The target was a K Homology domain-containing protein from Methanomicrobia: MVTQYVRIPQDRIGVLIGHNGIVKENIEKKSDSRIEVDSTEGEVYIEGIEGGDPLKVLRVADVINAIGRGFSPENAFLLLDDESLLFDVISIAHLTPKTLKRIKGRVIGRNGRTRRVIEDITGVKISVYGKSIGIIGYPHQAIAAHDAIEMLINGSPHSAVYSFLEKKQRAEERFFFADDKRR

The starting binder was a nanobody (VHH): EVQLVESGGRLVRTGGSLRLSCAASGFTFSYYNMGWFRQAPGKEREVVAAISSDGDTITHASFVKGRFTISRDNAKNTVYLQMNSLKPEDTAVYYCAAKRLNFWFLPSSIDYWGQGTQVTVSS

Backbone model:
């Protein structure tokens, strides 16, 4: 038997608990789990209830991590609602404060445009929070979004990043059509 | 070719300390979440600890909290497990594991496994 233990930033504990504990309670109900929060250290303990689905309990760590990385509870709950959705993280903690600010600006874009374009092409959800960038999406789309964001971090022009994503999406469609053709 | 190579497993006395290392090659290490599993004879393989690709999120199994510390060095493509206050119950083969997406570590969800290193804790 394994009890999970996850640490998140202290300033995200309030979001995890929610008004009158409603967010935490909703996670527990949807996942057949009990969640204990040590708000002094940002430590979260997750344990499945007897008779519950153990696979749902395992997904709770991703939900809690997503909230810790700046996702709203509403967006993080997608990970419980759809078993095909995955969670991925890109760290920018190694960057200087000046570079960090510039990179966050490149990924978000003016009025959030860059983030919206990436989300529209790939279907992922993106959170830029603190020293990380979080991604919620289906496996291939999450990988594509991750690679696109790494290109932005490395200085690639936005037009090259969008072309990369569109090319990646066309290659994905071609692969599926080729498999169907062989049947 | 992807390789995960564990090292550092040996015989130690109860209360002793040990540091395991796992050197990774053949993939972009900084994109992958890393973990340590263990398997004692006659038991199922179980997660010990996991660390996110950026090193900022750490999960420990409840049985090892406070005694074991997972860490990673993305410049050296290496993940570590510092094991302190070792008990005979910690005797097992320890496996390095890598997975790219999501942070929940099930044996069936692992993309790559190491070959394992034996840790034996004597009374």
């Amino acid at each position: 038997m394994v009890t999970q233990y996850v640490r998140i930033p202290q300033d995200r504990i309030g979001v995890l608990i929610g008004h009158n504990g409603i967010v935490k309670e909703n996670i527990e109900k949807k996942s057949d789990s009990r969640i204990e929060v040590d708000s002094t250290e940002g430590e979260v303990y997750i344990e499945g209830i007897e008779g519950g689905d153990p696979l749902k309990v395992l997904r709770v760590a991703d939900v809690i991590n997503a909230i810790g990385r700046g996702f709203s509870p509403e967006n993080a709950f997608l990970l419980l609602d759809d078993e095909s959705l995955l969670f991925d993280v890109i760290s920018i903690a190694h960057l200087t404060p000046k570079t960090l600010k510039r990179i966050k600006g490149r990924v978000i874009g003016r009025n959030g445009r860059t983030r919206r374009v990436i989300e529209d092409i790939t279907g992922v959800k993106i959170s830029v929070y603190g020293k990380s960038i979080g991604i919620i999406g289906y496996p291939h789309q999450a990988i594509a979004a991750h690679d696109a964001i790494e290109m932005l971090i490395n200085g690639s022009p936005h037009s090259a990043v969008y072309s990369f994503l569109e090319k990646k999406q066309r290659a994905e469609e071609r692969f599926f059509f080729a498999d169907d053709k062989r049947r | 070719e992807v390789q995960l190579v564990e090292s550092g497993g040996r015989l130690v006395r109860t209360g002793g300390s040990l540091r395991l290392s796992c050197a990774a090659s053949g993939f972009t290490f900084s994109y992958y979440n890393m973990g340590w599993f263990r398997q004692a004879p006659g038991k199922e393989r179980e997660v010990v600890a996991a660390i996110s690709s950026d090193g900022d999120t750490i999960t420990h199994a409840s049985f090892v909290k406070g005694r074991f510390t997972i860490s990673r060095d993305n410049a050296k493509n290496t993940v570590y497990l510092q094991m302190n206050s070792l008990k005979p119950e910690d005797t097992a083969v320890y496996y390095c594991a890598a997975k790219r997406l999501n942070f929940w570590f099930l044996p069936s969800s692992i993309d790559y496994w190491g070959q394992g290193t034996q840790v034996t804790v004597s009374s």

The site combined target strands, around Y5 and L86 to S91, with target helices carrying L58 to R69 and I143 to E150. The nanobody met it with all three CDRs and some framework. All structures and outcomes here were computed, not measured in the lab. Numbering is sequential along each chain, with no antibody scheme, and residues belong to the binder unless marked as the target's.

Step 1 paired D54E with L106F. In CDR2, D54 had formed a salt bridge with target R69 and rested against target S91, while L106 in CDR3 touched target L58. The takeaway was that predicted binding held about steady, so the start remained the incumbent, the best design so far. E54 hydrogen-bonded to target S91, the salt bridge passed to D56, and F106 reached target L55 as well as L58. These gains may have been offset by contacts lost at T57 and S62.

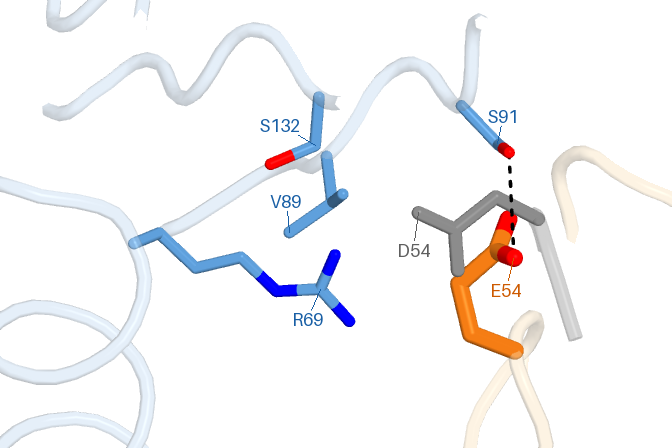
D54E is shown near target R69, V89, S91 and S132, with the old side chain gray, the new one orange and target residues blue. Throughout, dashed lines are the polar contacts of just the one model drawn; the description keeps to bonds found in a majority of the models.

Step 2 combined D54G with R100K. D54 had paired with target R69, and R100 in CDR3 had lain against target I143 while forming a salt bridge with target D147. Scoring placed the pair below the incumbent. No reliable pose emerged, so the reason is a guess: glycine cannot form a salt bridge, and lysine may not reproduce arginine's reach.

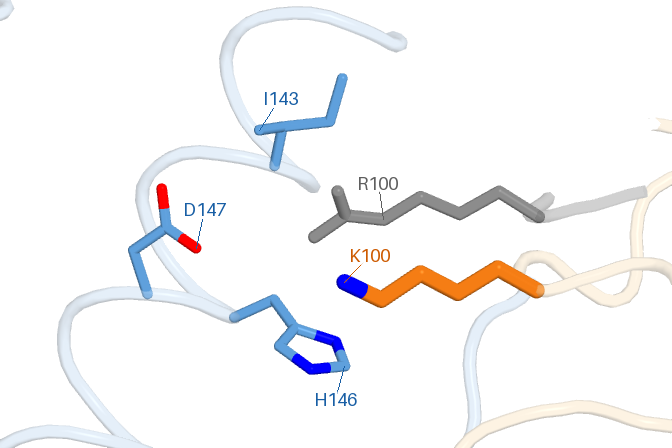
R100K is shown with target I143, H146 and D147.

Step 3 tried Y31L and R100S. The Y31 ring in CDR1 had rested on target H146 and E150, along the same helix that R100 engaged. With these mutations, the incumbent was expected to be the better binder by far. The variant could not be placed with confidence, perhaps because both holds on that helix were altered at once.

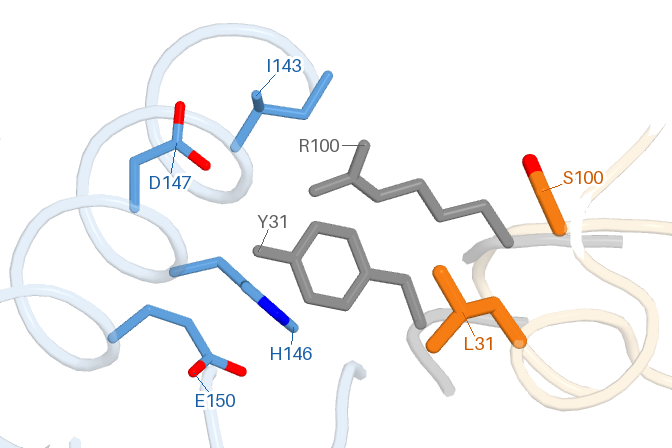
R100S and Y31L are shown with target I143, H146, D147 and E150.

Step 4 made T57S alone in CDR2, where threonine had touched target N65 and hydrogen-bonded to target R69. The upshot was little change in predicted binding, and the incumbent stayed. Serine only grazed those two residues, which suggested that the threonine's contacts contributed little in this pose.

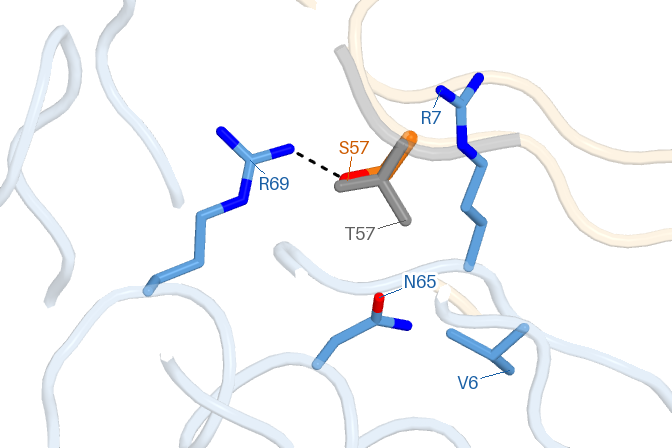
T57S is shown with target V6, R7, N65 and R69.

Step 5 introduced T57E and F103H. T57 had sat against target N65 and R69, and F103 in CDR3 had hydrogen-bonded through its backbone to target D62. The calculation put this variant far below the incumbent. There was no trustworthy pose to inspect. A longer, charged residue at 57 or a more polar ring at 103 could have been responsible.

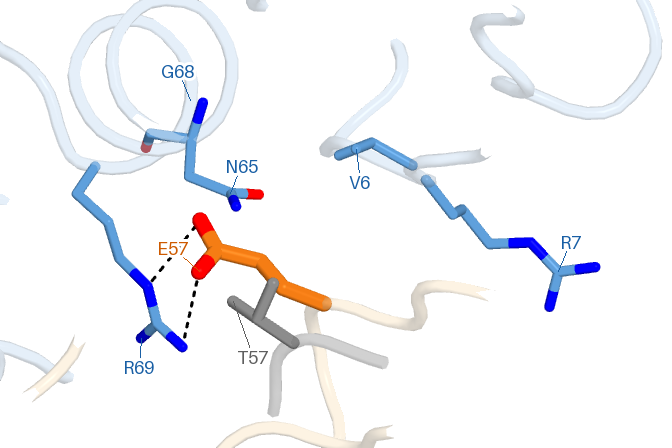
T57E is shown with target V6, R7, N65, G68 and R69.

Step 6 joined S52L to R100L. S52 in CDR2 had only brushed target R69, whereas R100 had engaged target I143 and D147. Had these gone ahead, the incumbent would have been much the better binder, by prediction. The binding geometry was left uncertain. Leucine could not have kept the salt bridge at 100, though added bulk at 52 may also have mattered.

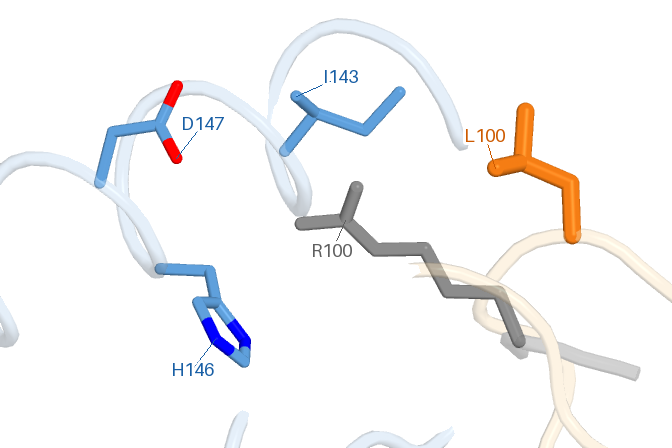
R100L is shown with target I143, H146 and D147.

Step 7 brought in two aromatics, T57W and R100Y, replacing the threonine beside target N65 and R69 and the arginine paired with target D147. In short, predicted binding deteriorated sharply. Again no dependable pose was found, leaving crowding at 57 and the lost charge at 100 as plausible causes.

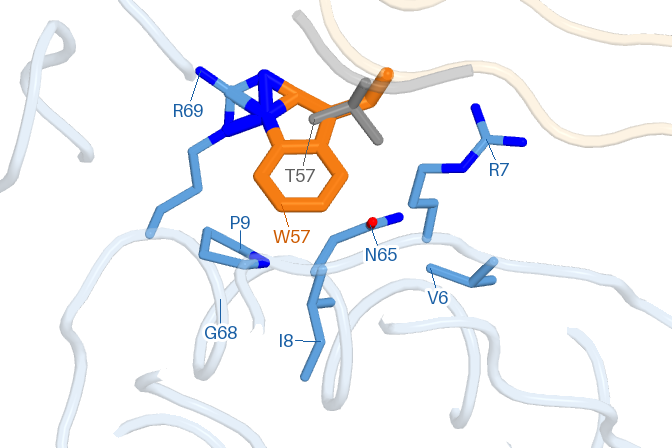
T57W is shown with target V6, R7, I8, P9, N65, G68 and R69.

Step 8 made the single mutation D56N in CDR2, where aspartate had hardly touched target R69. Scoring placed it far above the incumbent, and it was carried forward. N56 lay against target R7, and their backbones hydrogen-bonded. I58 gained a backbone bond with target Y5, T59 reached target V2, and T57 moved its hydrogen bond from target R69 to N65. Removing the charge apparently let CDR2 settle along the target strand, much as neighboring strands pair in a sheet, outweighing contacts lost at D54 and S62.

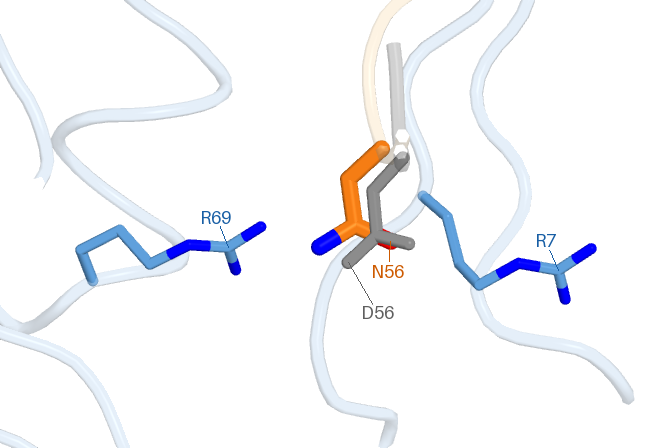
D56N is shown with target R7 and R69, with the old binder laid onto the new pose.

Step 9 tested Y31K on the new incumbent, removing the ring that lay on target H146 and E150. With this mutation, the incumbent was predicted to remain far the better binder. K31 formed a salt bridge with target E150 but lost the ring's packing. An exposed charge pair competes with water, and this one probably could not repay the loss of a broad aromatic surface.

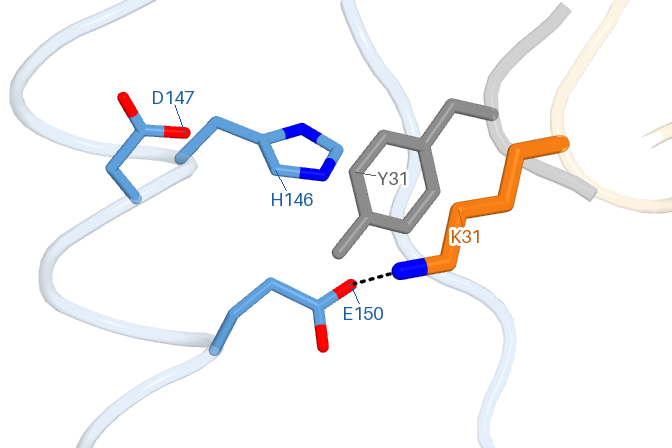
Y31K is shown with target H146, D147 and E150.

Step 10 repeated Y31K alongside S109E. Y31 had covered target H146 and E150, while S109 in CDR3 had no lasting target contact. The takeaway was a large fall in predicted binding. K31 again paired with target E150, and E109 stayed out of the interface, so it seemingly did nothing to make up for the missing tyrosine.

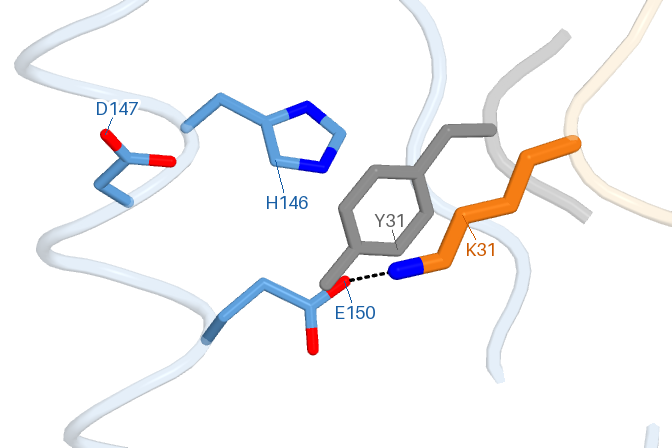
Y31K is shown in the double mutant with target H146, D147 and E150.

Step 11 combined Y31T with F103I. In the incumbent, Y31 leaned on target H146 and E150, and F103 only skimmed target Q4 and D62. The computed ranking put the pair far below the incumbent. I103 picked up target L86, but T31 made no persistent contact. Lost packing at 31 would fit the earlier results, although the two mutations were not separated.

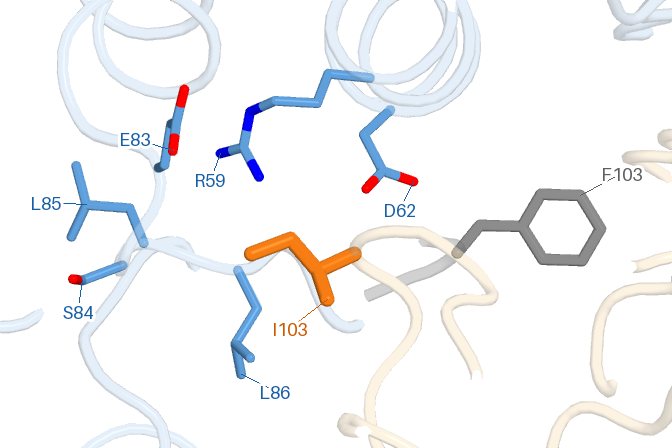
F103I is shown with target R59, D62, E83, S84, L85 and L86, with the old binder laid onto the new pose.

Step 12 tried I58Y and L101H. I58 in CDR2 had met target Y5 through packing and a backbone bond, and L101 in CDR3 had nestled among target L86, D88, P139 and I143. Against this variant, the incumbent was expected to bind better. Y58 preserved its contacts, but H101 lost target P139 and I143, and R100 lost its salt bridge. A polar ring probably suited this largely hydrophobic patch poorly, despite new hydrogen bonds from Y31 and N102.

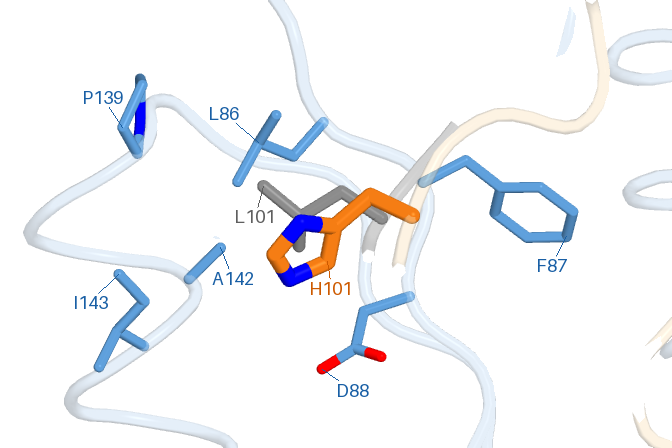
L101H is shown with target L86, F87, D88, P139, A142 and I143.

Step 13 revisited D54E, now with N102G in CDR3. D54 had held its salt bridge to target R69, and N102 had rested on target L86. The result was a large improvement in predicted binding, and both mutations were kept. E54 retained the bridge, touched target V89 and S91, and hydrogen-bonded to target S132. G102 made only glancing contact, while N56 gained hydrogen bonds to target R7 and N65. Glutamate's reach or glycine's backbone freedom may have helped. Since D54E had also appeared in the neutral step 1, it could not take the credit alone.

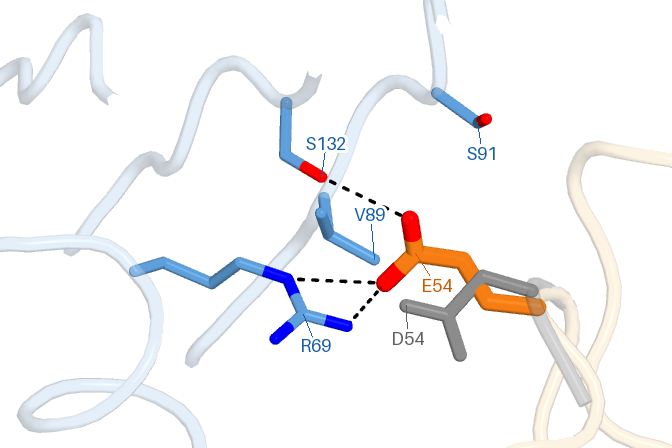
D54E is shown with target R69, V89, S91 and S132.

Step 14 paired T57V with W104D. T57 had touched target V6 and hydrogen-bonded to target N65, and W104 in CDR3 had spread over target L58, R59 and L86. Scoring placed the pair above the incumbent, which it replaced. V57 fitted against target V6 and N65. D104 kept contact with target L58 and formed a salt bridge with target R59, though it sat near the like-charged target D62. The new charge pair, or a nonpolar side chain of threonine's shape at 57, may explain the gain.

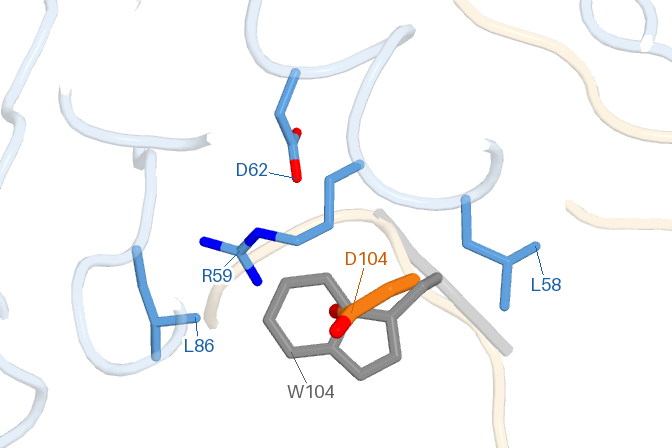
W104D is shown with target L58, R59, D62 and L86.

Step 15 introduced Y31M and I58W. By now Y31 was hydrogen-bonding to target E150 as well as covering it and target H146, and I58 still lay along target Y5. Had these gone ahead, the incumbent would have been the better binder in the model. M31 kept the packing without the hydrogen bond, and W58 added target R7, but E54 and T59 lost target V89 and V2, respectively. The missing hydroxyl, or a bulky tryptophan nudging CDR2, could account for it.

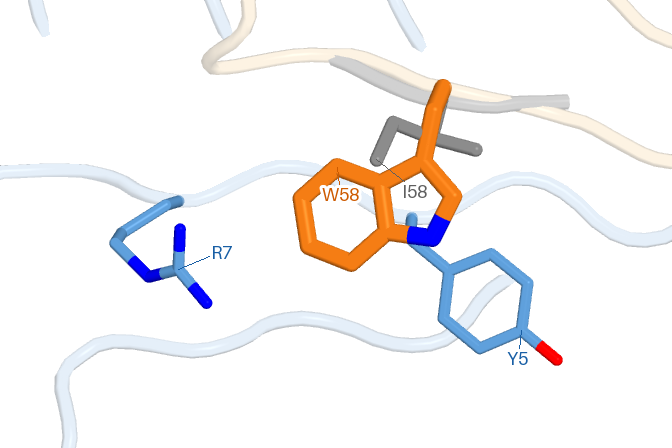
I58W is shown with target Y5 and R7.

Step 16 combined E54L with F103L. E54 had bridged to target R69 while touching target V89 and S91, and the F103 backbone had bonded to target D62. The takeaway was weaker predicted binding, so the incumbent stayed. L103 kept its backbone bond and added packing against target A61 and D62. L54 kept the packing but lost the salt bridge, which seemed the likelier cost.

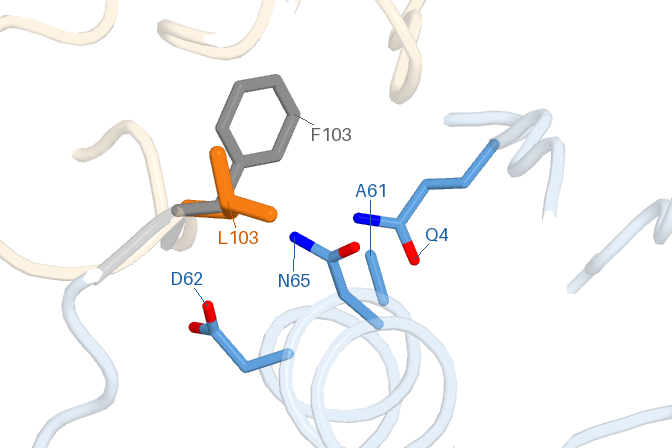
F103L is shown with target Q4, A61, D62 and N65.

The best design overall came from step 14 and carried D54E, D56N, T57V, N102G and W104D. It was predicted to bind far better than the start, with a confidently modelled interface.

Its sequence was: EVQLVESGGRLVRTGGSLRLSCAASGFTFSYYNMGWFRQAPGKEREVVAAISSEGNVITHASFVKGRFTISRDNAKNTVYLQMNSLKPEDTAVYYCAAKRLGFDFLPSSIDYWGQGTQVTVSS

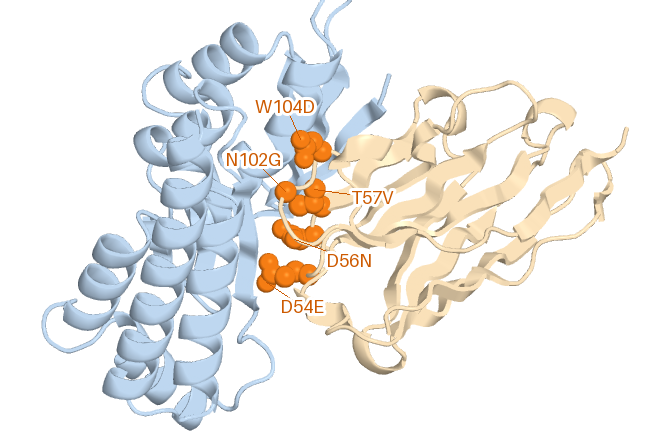
The final complex is shown with the target pale blue, the binder pale orange and the side chains that differ from the start as orange spheres.

For this target, the predictions favored a binder whose backbone ran along target M1 to R7, hydrogen-bonding through N56, I58, H60 and S62. Neutral asparagine in place of aspartate at 56 was the only gain traced to a single mutation. Nearby, they favored an acid at 54 to meet target R69 and a compact residue at 57 against target V6 and N65.

On the helix bearing target I143 to E150, the preferred set was tyrosine at 31 for target H146 and E150, arginine at 100 for target D147, and leucine at 101 for the patch between target L86 and I143. The best design also had glycine at 102, bonded backbone to backbone with target F87, aspartate at 104 facing target R59, and leucine at 106 on target L55 and L58. G102 and D104 each arrived with a partner, so their separate worth remained unknown.

The clearest thing to avoid was trading the ring at 31 for lysine. Variants that replaced R100, removed the acid at 54, put histidine at 101, or placed glutamate or tryptophan at 57 were also predicted to bind less well, though each of them carried a second mutation.